# Designing a minibinder against a SiaC family protein

The target is a SiaC family regulatory phosphoprotein domain-containing protein from Pseudomonadota.

Target sequence: MESLRLEPAKSTPLVDFNVSTRIFTIKGESYPENSFKFYEPILQWLDAFFEQVTDQDVTKLEISLPYINTSSSKCILMLLEKFEKAYQDGKSVVVNWYYDEENESEMECAQDFKEYVELEFNLIAEKGS

Starting binder sequence: SPPMTEEQKEEYAEERPKIEALIREADAMEARLKAGEVTPSLLERYKATARSLMEKLFASSVPSLQEEILQAAFRMFKVIKEIARQ

Predicted structure:
Amino acid sequence: MESLRLEPAKSTPLVDFNVSTRIFTIKGESYPENSFKFYEPILQWLDAFFEQVTDQDVTKLEISLPYINTSSSKCILMLLEKFEKAYQDGKSVVVNWYYDEENESEMECAQDFKEYVELEFNLIAEKGS
Amino acid sequence: SPPMTEEQKEEYAEERPKIEALIREADAMEARLKAGEVTPSLLERYKATARSLMEKLFASSVPSLQEEILQAAFRMFKVIKEIARQ
């Protein structure tokens, strides 16, 4: 199956799901006018990927979302649910969520998403850019 | 954000009282859980209410309803995890 890459745009993040490295990255601000239109192909790609995965190699979801609107948050929860289902099915997954250590709002947002899932979910503080 | 469509206004009017009722039930159960009434039956009903809120979130097209649901559900997930750690 081919990797998924969507270049960053004004209101949408970089999406880079590399099947060779098993590093899946979402990075940037997310406030598209139609969040489901942007995220639906990503969600469908993940369904196909997890249907095909039979090994125990770790799939790493790397997230950095300095700003995320409510409709995008709904889509990220749908995405996290697919990783959680993979985890419950015995697949090896981990989420690494990066946030600015000086931004309490980003940290609180990341903590909220962490509480939705039982899979390994690491909150990683970064120095500001 | 853009103004609501007629369909969104209809959804808001129909769904808001149902969402608010679920949130009120969740708050009442949370108070009981935090007071030490941690029984399997109460915890399972609390989890079921959280699932009902998530179903409404995924079905909703109204941003203000989505925001209200998200805030309530995230609070509930924290409570559930805190109890599991005890």
């Amino acid at each position: 199956m081919e990797s998924l890459r969507l270049e960053p745009a004004k209101s949408t993040p970089l999406v880079d799901f590399n099947v060779s490295t098993r590093i899946f990255t979402i990075k940037g601000e997310s406030y598209p006018e139609n969040s489901f239109k942007f995220y639906e192909p990503i969600l469908q790609w993940l369904d196909a990927f997890f249907e095909q995965v039979t090994d125990q190699d770790v799939t790493k979801l790397e997230i950095s979302l300095p700003y995320i609107n409510t409709s995008s948050s709904k889509c990220i929860l749908m995405l996290l649910e697919k990783f959680e289902k993979a985890y419950q099915d015995g697949k090896s997954v981990v989420v690494n969520w990066y946030y600015d250590e000086e931004n309490e709002s980003e940290m609180e947002c990341a903590q909220d998403f962490k509480e939705y899932v039982e899979l390994e979910f690491n909150l990683i503080a970064e120095k500001g850019s | 954000s853009p103004p609501m469509t007629e369909e969104q206004k209809e959804e808001y009017a129909e769904e808001r009282p149902k969402i608010e009722a679920l949130i009120r039930e969740a708050d009442a159960m949370e108070a009981r859980l935090k007071a030490g009434e941690v029984t399997p039956s109460l915890l399972e009903r609390y989890k079921a209410t959280a699932r009902s809120l998530m179903e409404k979130l995924f079905a909703s097209s109204v941003p203000s309803l989505q925001e209200e649901i998200l805030q309530a559900a995230f609070r509930m997930f924290k409570v559930i995890k805190e109890i599991a750690r005890q």

All structures and binding changes described here are computed predictions, not experimental observations.

## Design 1: P to V at position 63, L to I at position 70

Q: What do these branched side chains do in the binder's third helix?

A: The modelled interaction gets stronger. V63 only grazes target T70, as the proline did. Binder L70 brushed target T70, S73 and L77, whereas I70 rests against target K74. Better packing or a steadier helix without proline could explain the gain. This design becomes the incumbent, the best so far, on which further substitutions are made.

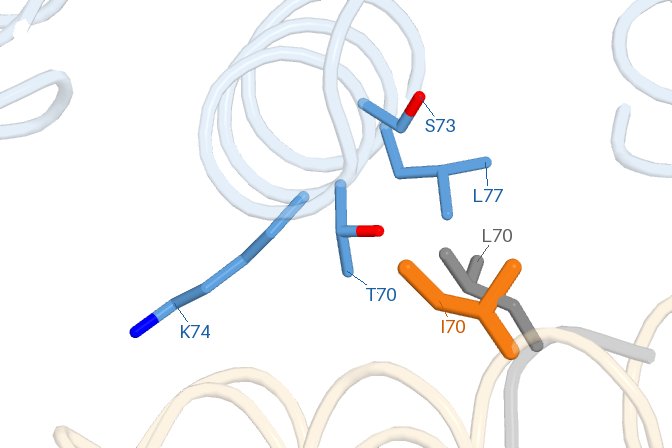
L to I at position 70 near target T70, S73, K74 and L77, with the old side chain gray, the new one orange and target residues blue. These views use one predicted model apiece and draw its polar contacts as dashes; the description keeps to bonds found in a majority of the models.

## Design 2: F to H at position 74, F to Q at 77, K to N at 81

Q: How do polar, neutral replacements fare along helix 3?

A: The modelled interaction becomes much weaker, with no reliable placement of the binder. In the incumbent, binder F74 lies against target L77, D112 and F113, and binder F77 against target E115 and Y116. Binder K81 hydrogen-bonds to the backbone of target K114 and V117 and pairs with E115. Changing all three probably removes too much hydrophobic surface and reach.

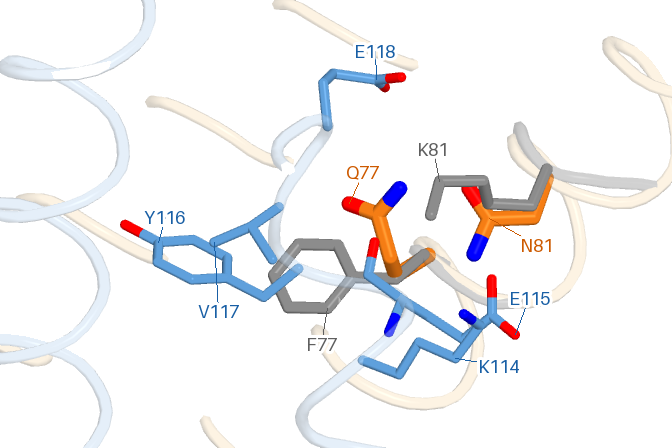
K to N at 81 and F to Q at 77, laid onto the earlier pose beside target K114 through E118.

## Design 3: F to L at position 74, K to R at 78 and 81

Q: What if these helix 3 residues keep their general chemical character?

A: The modelled interaction weakens sharply. Binder R78 keeps the lysine's salt bridge to target D112, but L74 touches only D112, losing target L77 and F113. Binder R81 still meets target E115, without the salt bridge or backbone hydrogen bonds. Shape seems to matter alongside charge and hydrophobicity.

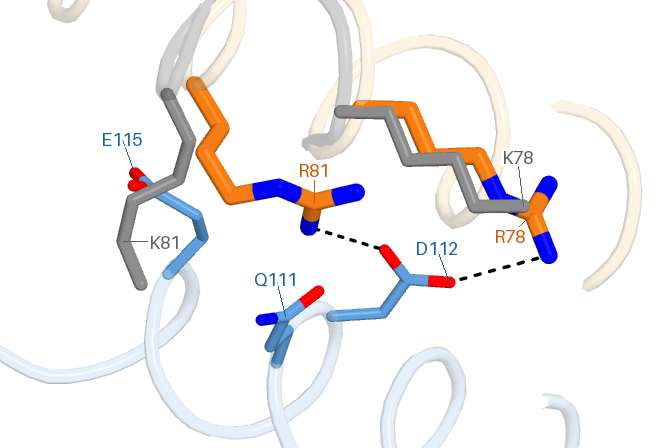
K to R at 81 and 78 near target Q111, D112 and E115, with the old binder laid onto the new pose.

## Design 4: A to S at position 50, F to K at 58, Q to M at 66

Q: What happens when helix 2 becomes more polar and helix 3 gains a methionine?

A: A stronger modelled interaction results. Binder K58 gives up the phenylalanine's contact with target L77, but keeps the packing on M78 and the backbone hydrogen bond to K74, and adds a salt bridge to target E81. Binder M66 covers target S71 as well as K74, which the glutamine already touched. Binder position 50 has no lasting contact either way.

The new charge pair and broader packing plausibly outweigh the loss of binder K81's salt bridge to target E115. This is the new incumbent, with all three substitutions carried forward.

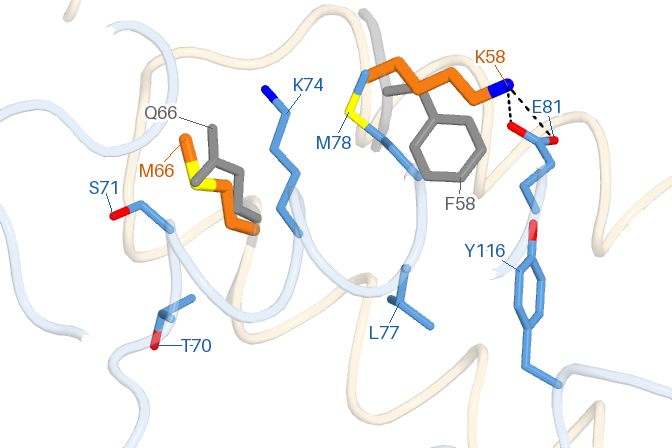
F to K at 58 and Q to M at 66, with target S71, K74, L77, M78 and E81.

## Design 5: A to Q at position 72, V to L at 79

Q: What do larger side chains do at these helix 3 sites?

A: The modelled interaction is essentially unchanged. Neither binder position holds a contact with the target before or after, which probably explains the indifference. The incumbent stays.

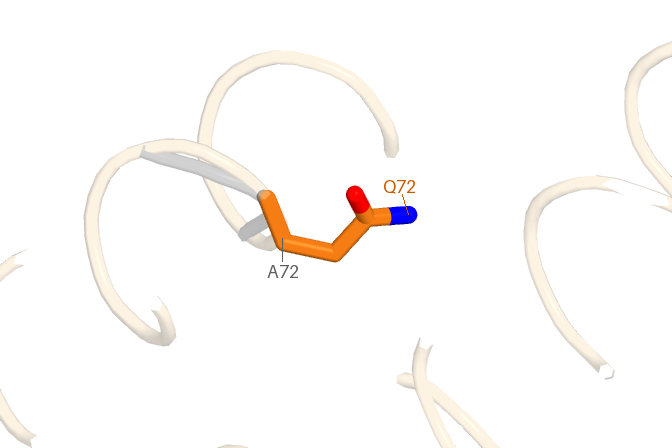
A to Q at 72, with no target residue close enough to draw.

## Design 6: L to V at position 57, M to F at 66

Q: How does a smaller residue in helix 2 combine with a ring in helix 3?

A: The modelled interaction gets far weaker. Binder V57 keeps the leucine's packing and backbone hydrogen bond with target K74, and F66 adds target T70 to the methionine's contacts. Elsewhere, binder I70 gains target L77, but K58 loses its backbone bond to target K74 and V63 leaves target T70. The rigid ring may displace its neighbours, though the contacts hardly explain so large a drop.

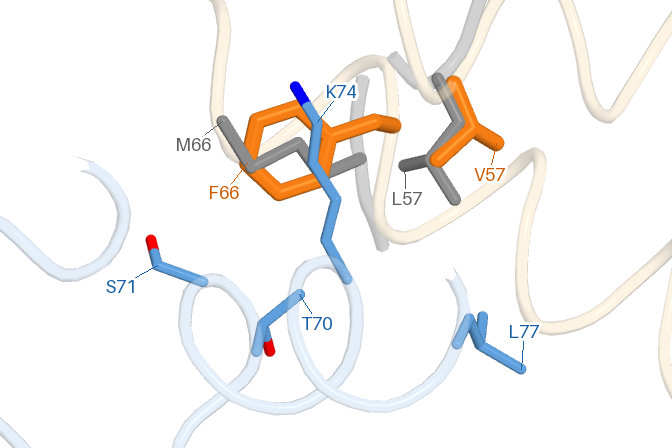
M to F at 66 and L to V at 57, with target T70, S71, K74 and L77.

## Design 7: K to R at position 58, E to Q at 67, K to E at 78

Q: What follows from rearranging the charged groups on helices 2 and 3?

A: The modelled interaction weakens greatly, and the binder sits differently. Binder R58 still pairs with target E81, but trades target K74 and M78 for E84 and K85. Binder position 67 moves from the edge of target T70 to F36, and E78 loses the lysine's light touch on target E115. Repulsion from that acidic region may contribute.

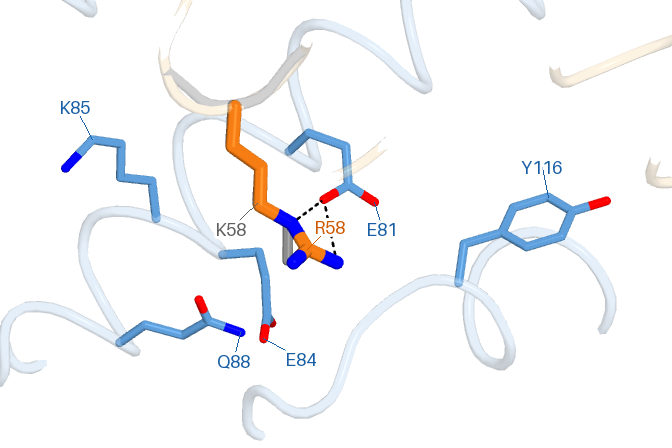
K to R at 58 near target E81, E84 and K85, with the old binder laid onto the new pose.

## Design 8: L to E at position 57, F to H at 74

Q: What comes of putting an acid in helix 2 and a histidine in helix 3?

A: The outcome is a much weaker modelled interaction and no trustworthy pose. Binder L57 had packed against target K74, and binder F74 against target L77, D112 and F113. Glutamate could in principle pair with the lysine, but both substitutions sacrifice nonpolar surface that probably seats the binder.

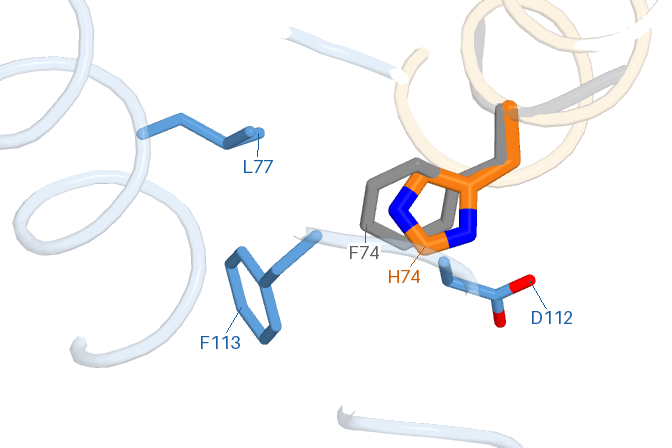
F to H at 74, laid onto the earlier pose beside target L77, D112 and F113.

## Design 9: K to F at position 78, R to T at 85

Q: What is the effect of removing positive charges late in helix 3?

A: The modelled interaction falls off steeply, leaving the pose uncertain. Binder K78 and R85 only skim target E115 in the incumbent, so direct contacts explain little. Their charge may attract the acidic stretch around target D112 and E115 from a distance.

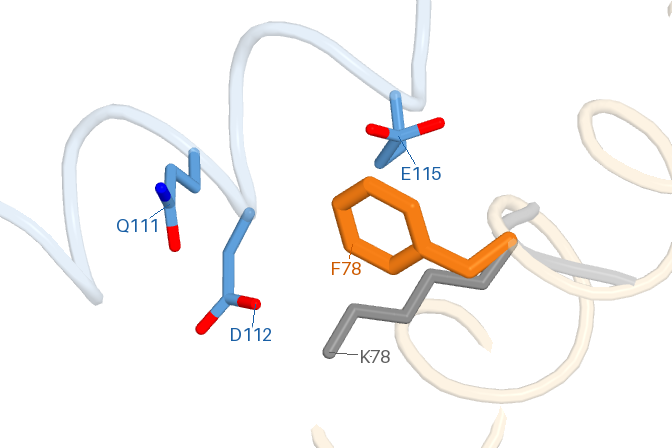
K to F at 78, laid onto the earlier pose beside target Q111, D112 and E115.

## Design 10: E to R at position 44, M to D at 66, F to L at 74

Q: How does a charge reversal in helix 2 fare with shorter residues in helix 3?

A: The modelled interaction is far weaker. Binder position 44 stays clear of the target. Binder D66 gains a salt bridge to target K74 but lets go of S71, while L74 keeps target D112 and trades L77 and F113 for Y116. Binder M54 also leaves target L77 as I70 reaches it, and K58 loses its backbone bond. The new charge pair apparently cannot offset these losses.

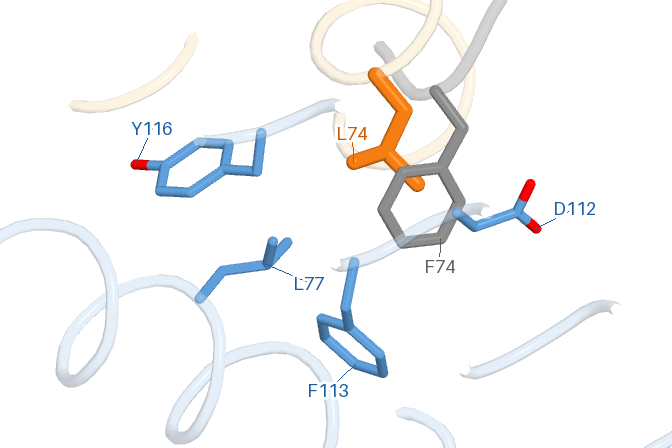
F to L at 74, with target L77, D112, F113 and Y116.

## Design 11: M to D at position 66, F to L at 74, F to M at 77

Q: What if aspartate comes with aliphatic replacements for these helix 3 rings?

A: The modelled interaction gets much weaker, and no dependable pose emerges. Compared with design 10, binder F77 also loses the ring that lay on target E115 and Y116. Flexible methionine may be a poor stand-in for that flat surface, though position 44 differs too.

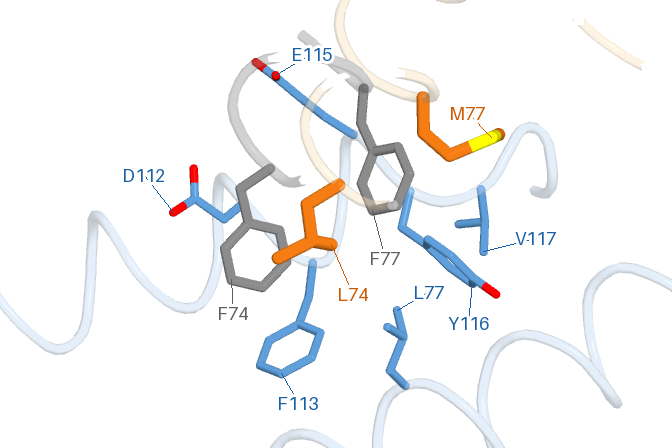
F to L at 74 and F to M at 77, with target L77, D112, F113, E115 and Y116.

## Design 12: E to A at position 67, I to V at 70, F to I at 77

Q: What does trimming these helix 3 side chains do?

A: It weakens the modelled interaction greatly. Binder A67 still grazes target T70, and I77 still meets target E115 and Y116. Binder V70 brushes only target L77, losing light contacts with T70, S73 and K74, while M54 leaves target L77 and V63 leaves target T70. Binder K81 gains salt bridges to target E115 and E118, yet these seem not to compensate for looser packing.

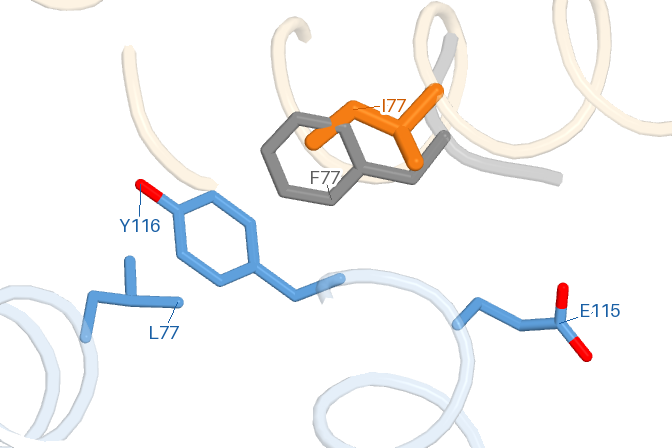
F to I at 77, with target L77, E115 and Y116.

## Design 13: F to H at position 74, F to Y at 77

Q: What happens if both helix 3 positions stay aromatic but gain polar groups?

A: The modelled interaction drops heavily, with no settled pose. The binder's phenylalanines had covered target L77, F113 and Y116. Polar ring atoms need hydrogen-bond partners when buried, and this patch may not provide them.

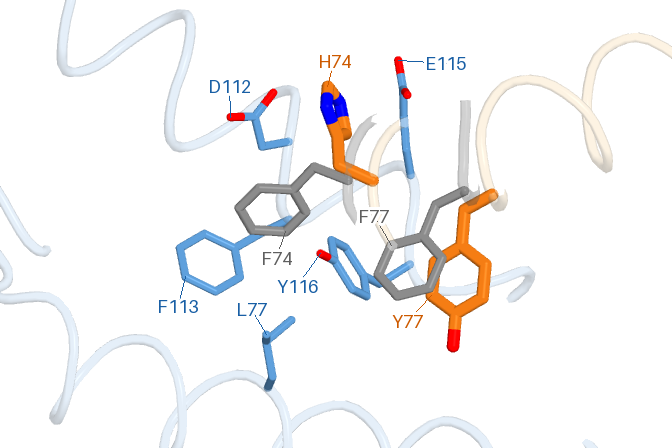
F to H at 74 and F to Y at 77, with target L77, D112, F113, E115 and Y116.

## Design 14: K to R at position 58, M to F at 66, F to W at 74

Q: How does the target respond to bulkier residues on helices 2 and 3?

A: Its modelled interaction with the binder becomes far weaker, and the placement is unreliable. Tryptophan may be too large for binder F74's site against target L77, D112 and F113. However, R58 and F66 each appeared in an earlier weakened design, so the cause is unresolved.

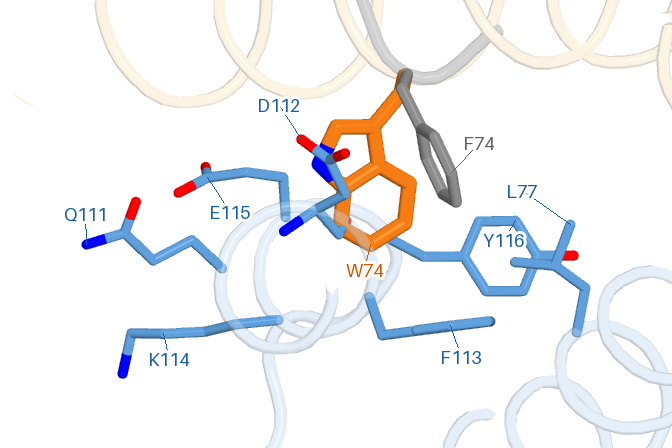
F to W at 74, laid onto the earlier pose beside target L77 and Q111 through Y116.

## Design 15: K to E at position 58, F to K at 74, F to Y at 77

Q: What comes of an acid in helix 2, with lysine and tyrosine in helix 3?

A: A much weaker modelled interaction follows. Binder E58 keeps its contacts with target K74 and M78 but cannot pair with the like-charged target E81. The binder's new K74 forms a salt bridge to target D112 while abandoning L77 and F113. Binder Y77 retains only target Y116, which loses binder M54 and gains a backbone hydrogen bond from I70. Again, new polar contacts seem a poor exchange for hydrophobic ones.

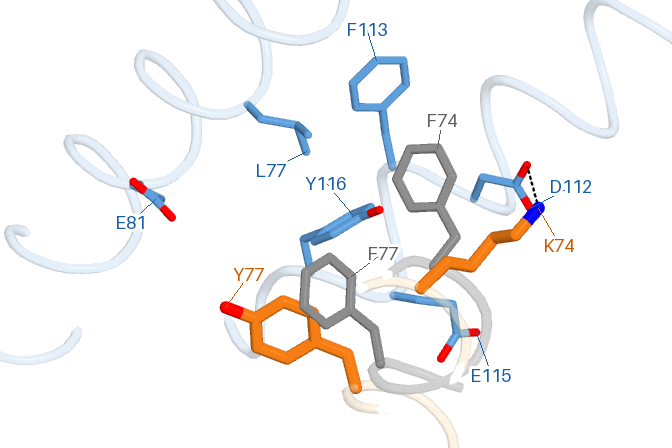
F to K at 74 and F to Y at 77, with target L77, D112, F113, E115 and Y116.

## Design 16: K to F at position 58, M to A at 66, I to L at 70

Q: What if two starting residues return alongside an alanine in helix 3?

A: The modelled interaction weakens a great deal. Binder F58 regains target L77 but loses the salt bridge to E81 and the backbone bond to K74. Binder A66 merely grazes target T70 and K74, L70 no longer reaches that lysine, and binder F74 slips off target F113. This is consistent with the binder needing to enclose target K74.

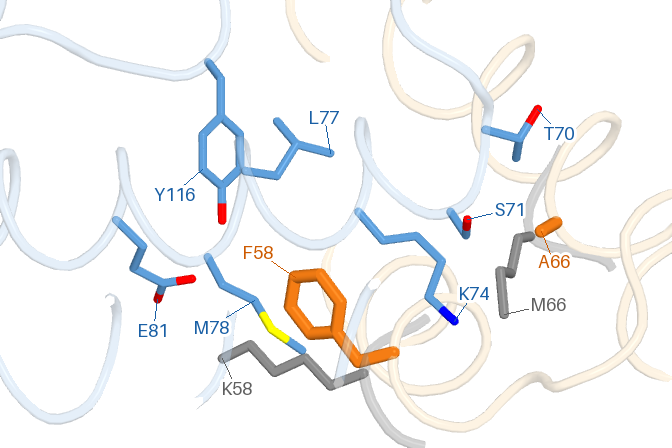
K to F at 58 and M to A at 66, with target S71, K74, L77, M78 and E81.

## Design 17: M to F at position 66, E to N at 67, F to H at 74

Q: How does helix 3 fare with one phenylalanine added, another replaced and an acid neutralized?

A: The modelled interaction is much weaker and lacks a credible pose. Binder E67 only skimmed target T70, so disturbing M66 on target S71 and K74, or binder F74 on target L77 and F113, seems likelier to matter. Every design containing H74 has lost its pose, though always with other substitutions present.

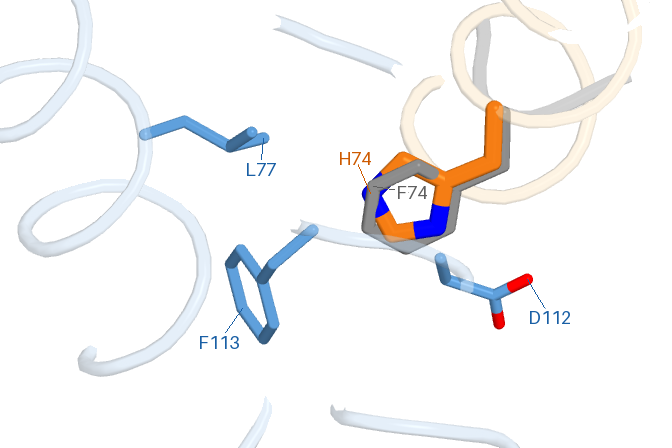
F to H at 74, laid onto the earlier pose beside target L77, D112 and F113.

## Design 18: L to P at position 57, V to L at 63, M to I at 66

Q: What do these nonpolar exchanges do around the turn between helices 2 and 3?

A: They leave the modelled interaction far weaker and the pose undetermined. Proline may distort the helix where binder L57's backbone bonds to target K74. The other substitutions could disturb the fit of binder V63 on target T70, and of M66 on target S71 and K74.

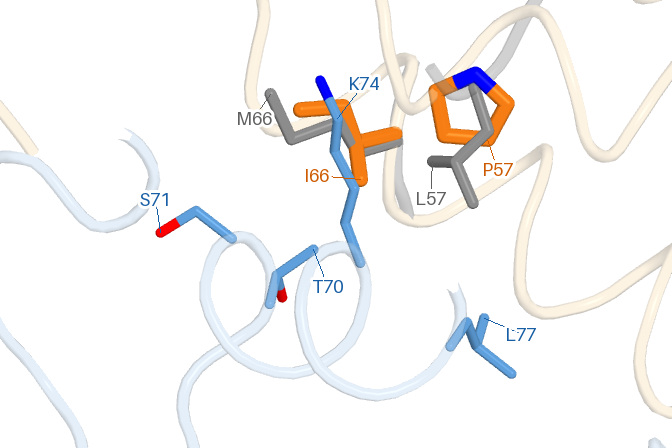
M to I at 66 and L to P at 57, laid onto the earlier pose beside target T70, S71, K74 and L77.

## The final design and what the target favors

Design 4 is the best overall, with a confidently predicted interface and a much stronger modelled interaction than the start. It carries S50, K58, V63, M66 and I70.

Final binder sequence: SPPMTEEQKEEYAEERPKIEALIREADAMEARLKAGEVTPSLLERYKATSRSLMEKLKASSVVSLMEEIIQAAFRMFKVIKEIARQ

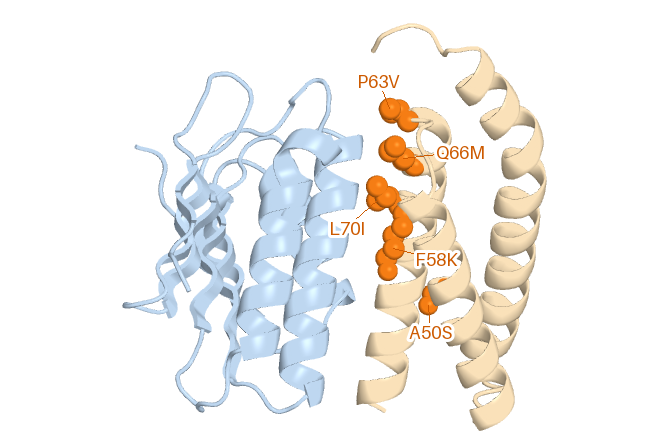
The whole final complex, with the target pale blue, the binder pale orange and side chains that differ from the start as orange spheres.

Because substitutions always came in groups, preferences at single positions are inferences. The predictions favor a binder that surrounds target K74, with backbone hydrogen bonds from positions 57, 58 and 60 and nonpolar packing from L57 and flexible M66. Beside these, binder V63 meets target T70, and lysine at binder position 58 both packs on target M78 and pairs with target E81.

On the hydrophobic patch of target L77, F113 and Y116, the predictions favor binder M54 and phenylalanines at 74 and 77. Toward the acidic stretch from target D112 to E118 they favor positive residues, notably binder K81, which reaches the backbone of target K114 and V117. Binder positions 72 and 79 appear tolerant.

The predictions argue against replacing either phenylalanine, putting short or rigid side chains at binder position 66, removing positive charge late in helix 3, and giving up close packing to gain a salt bridge.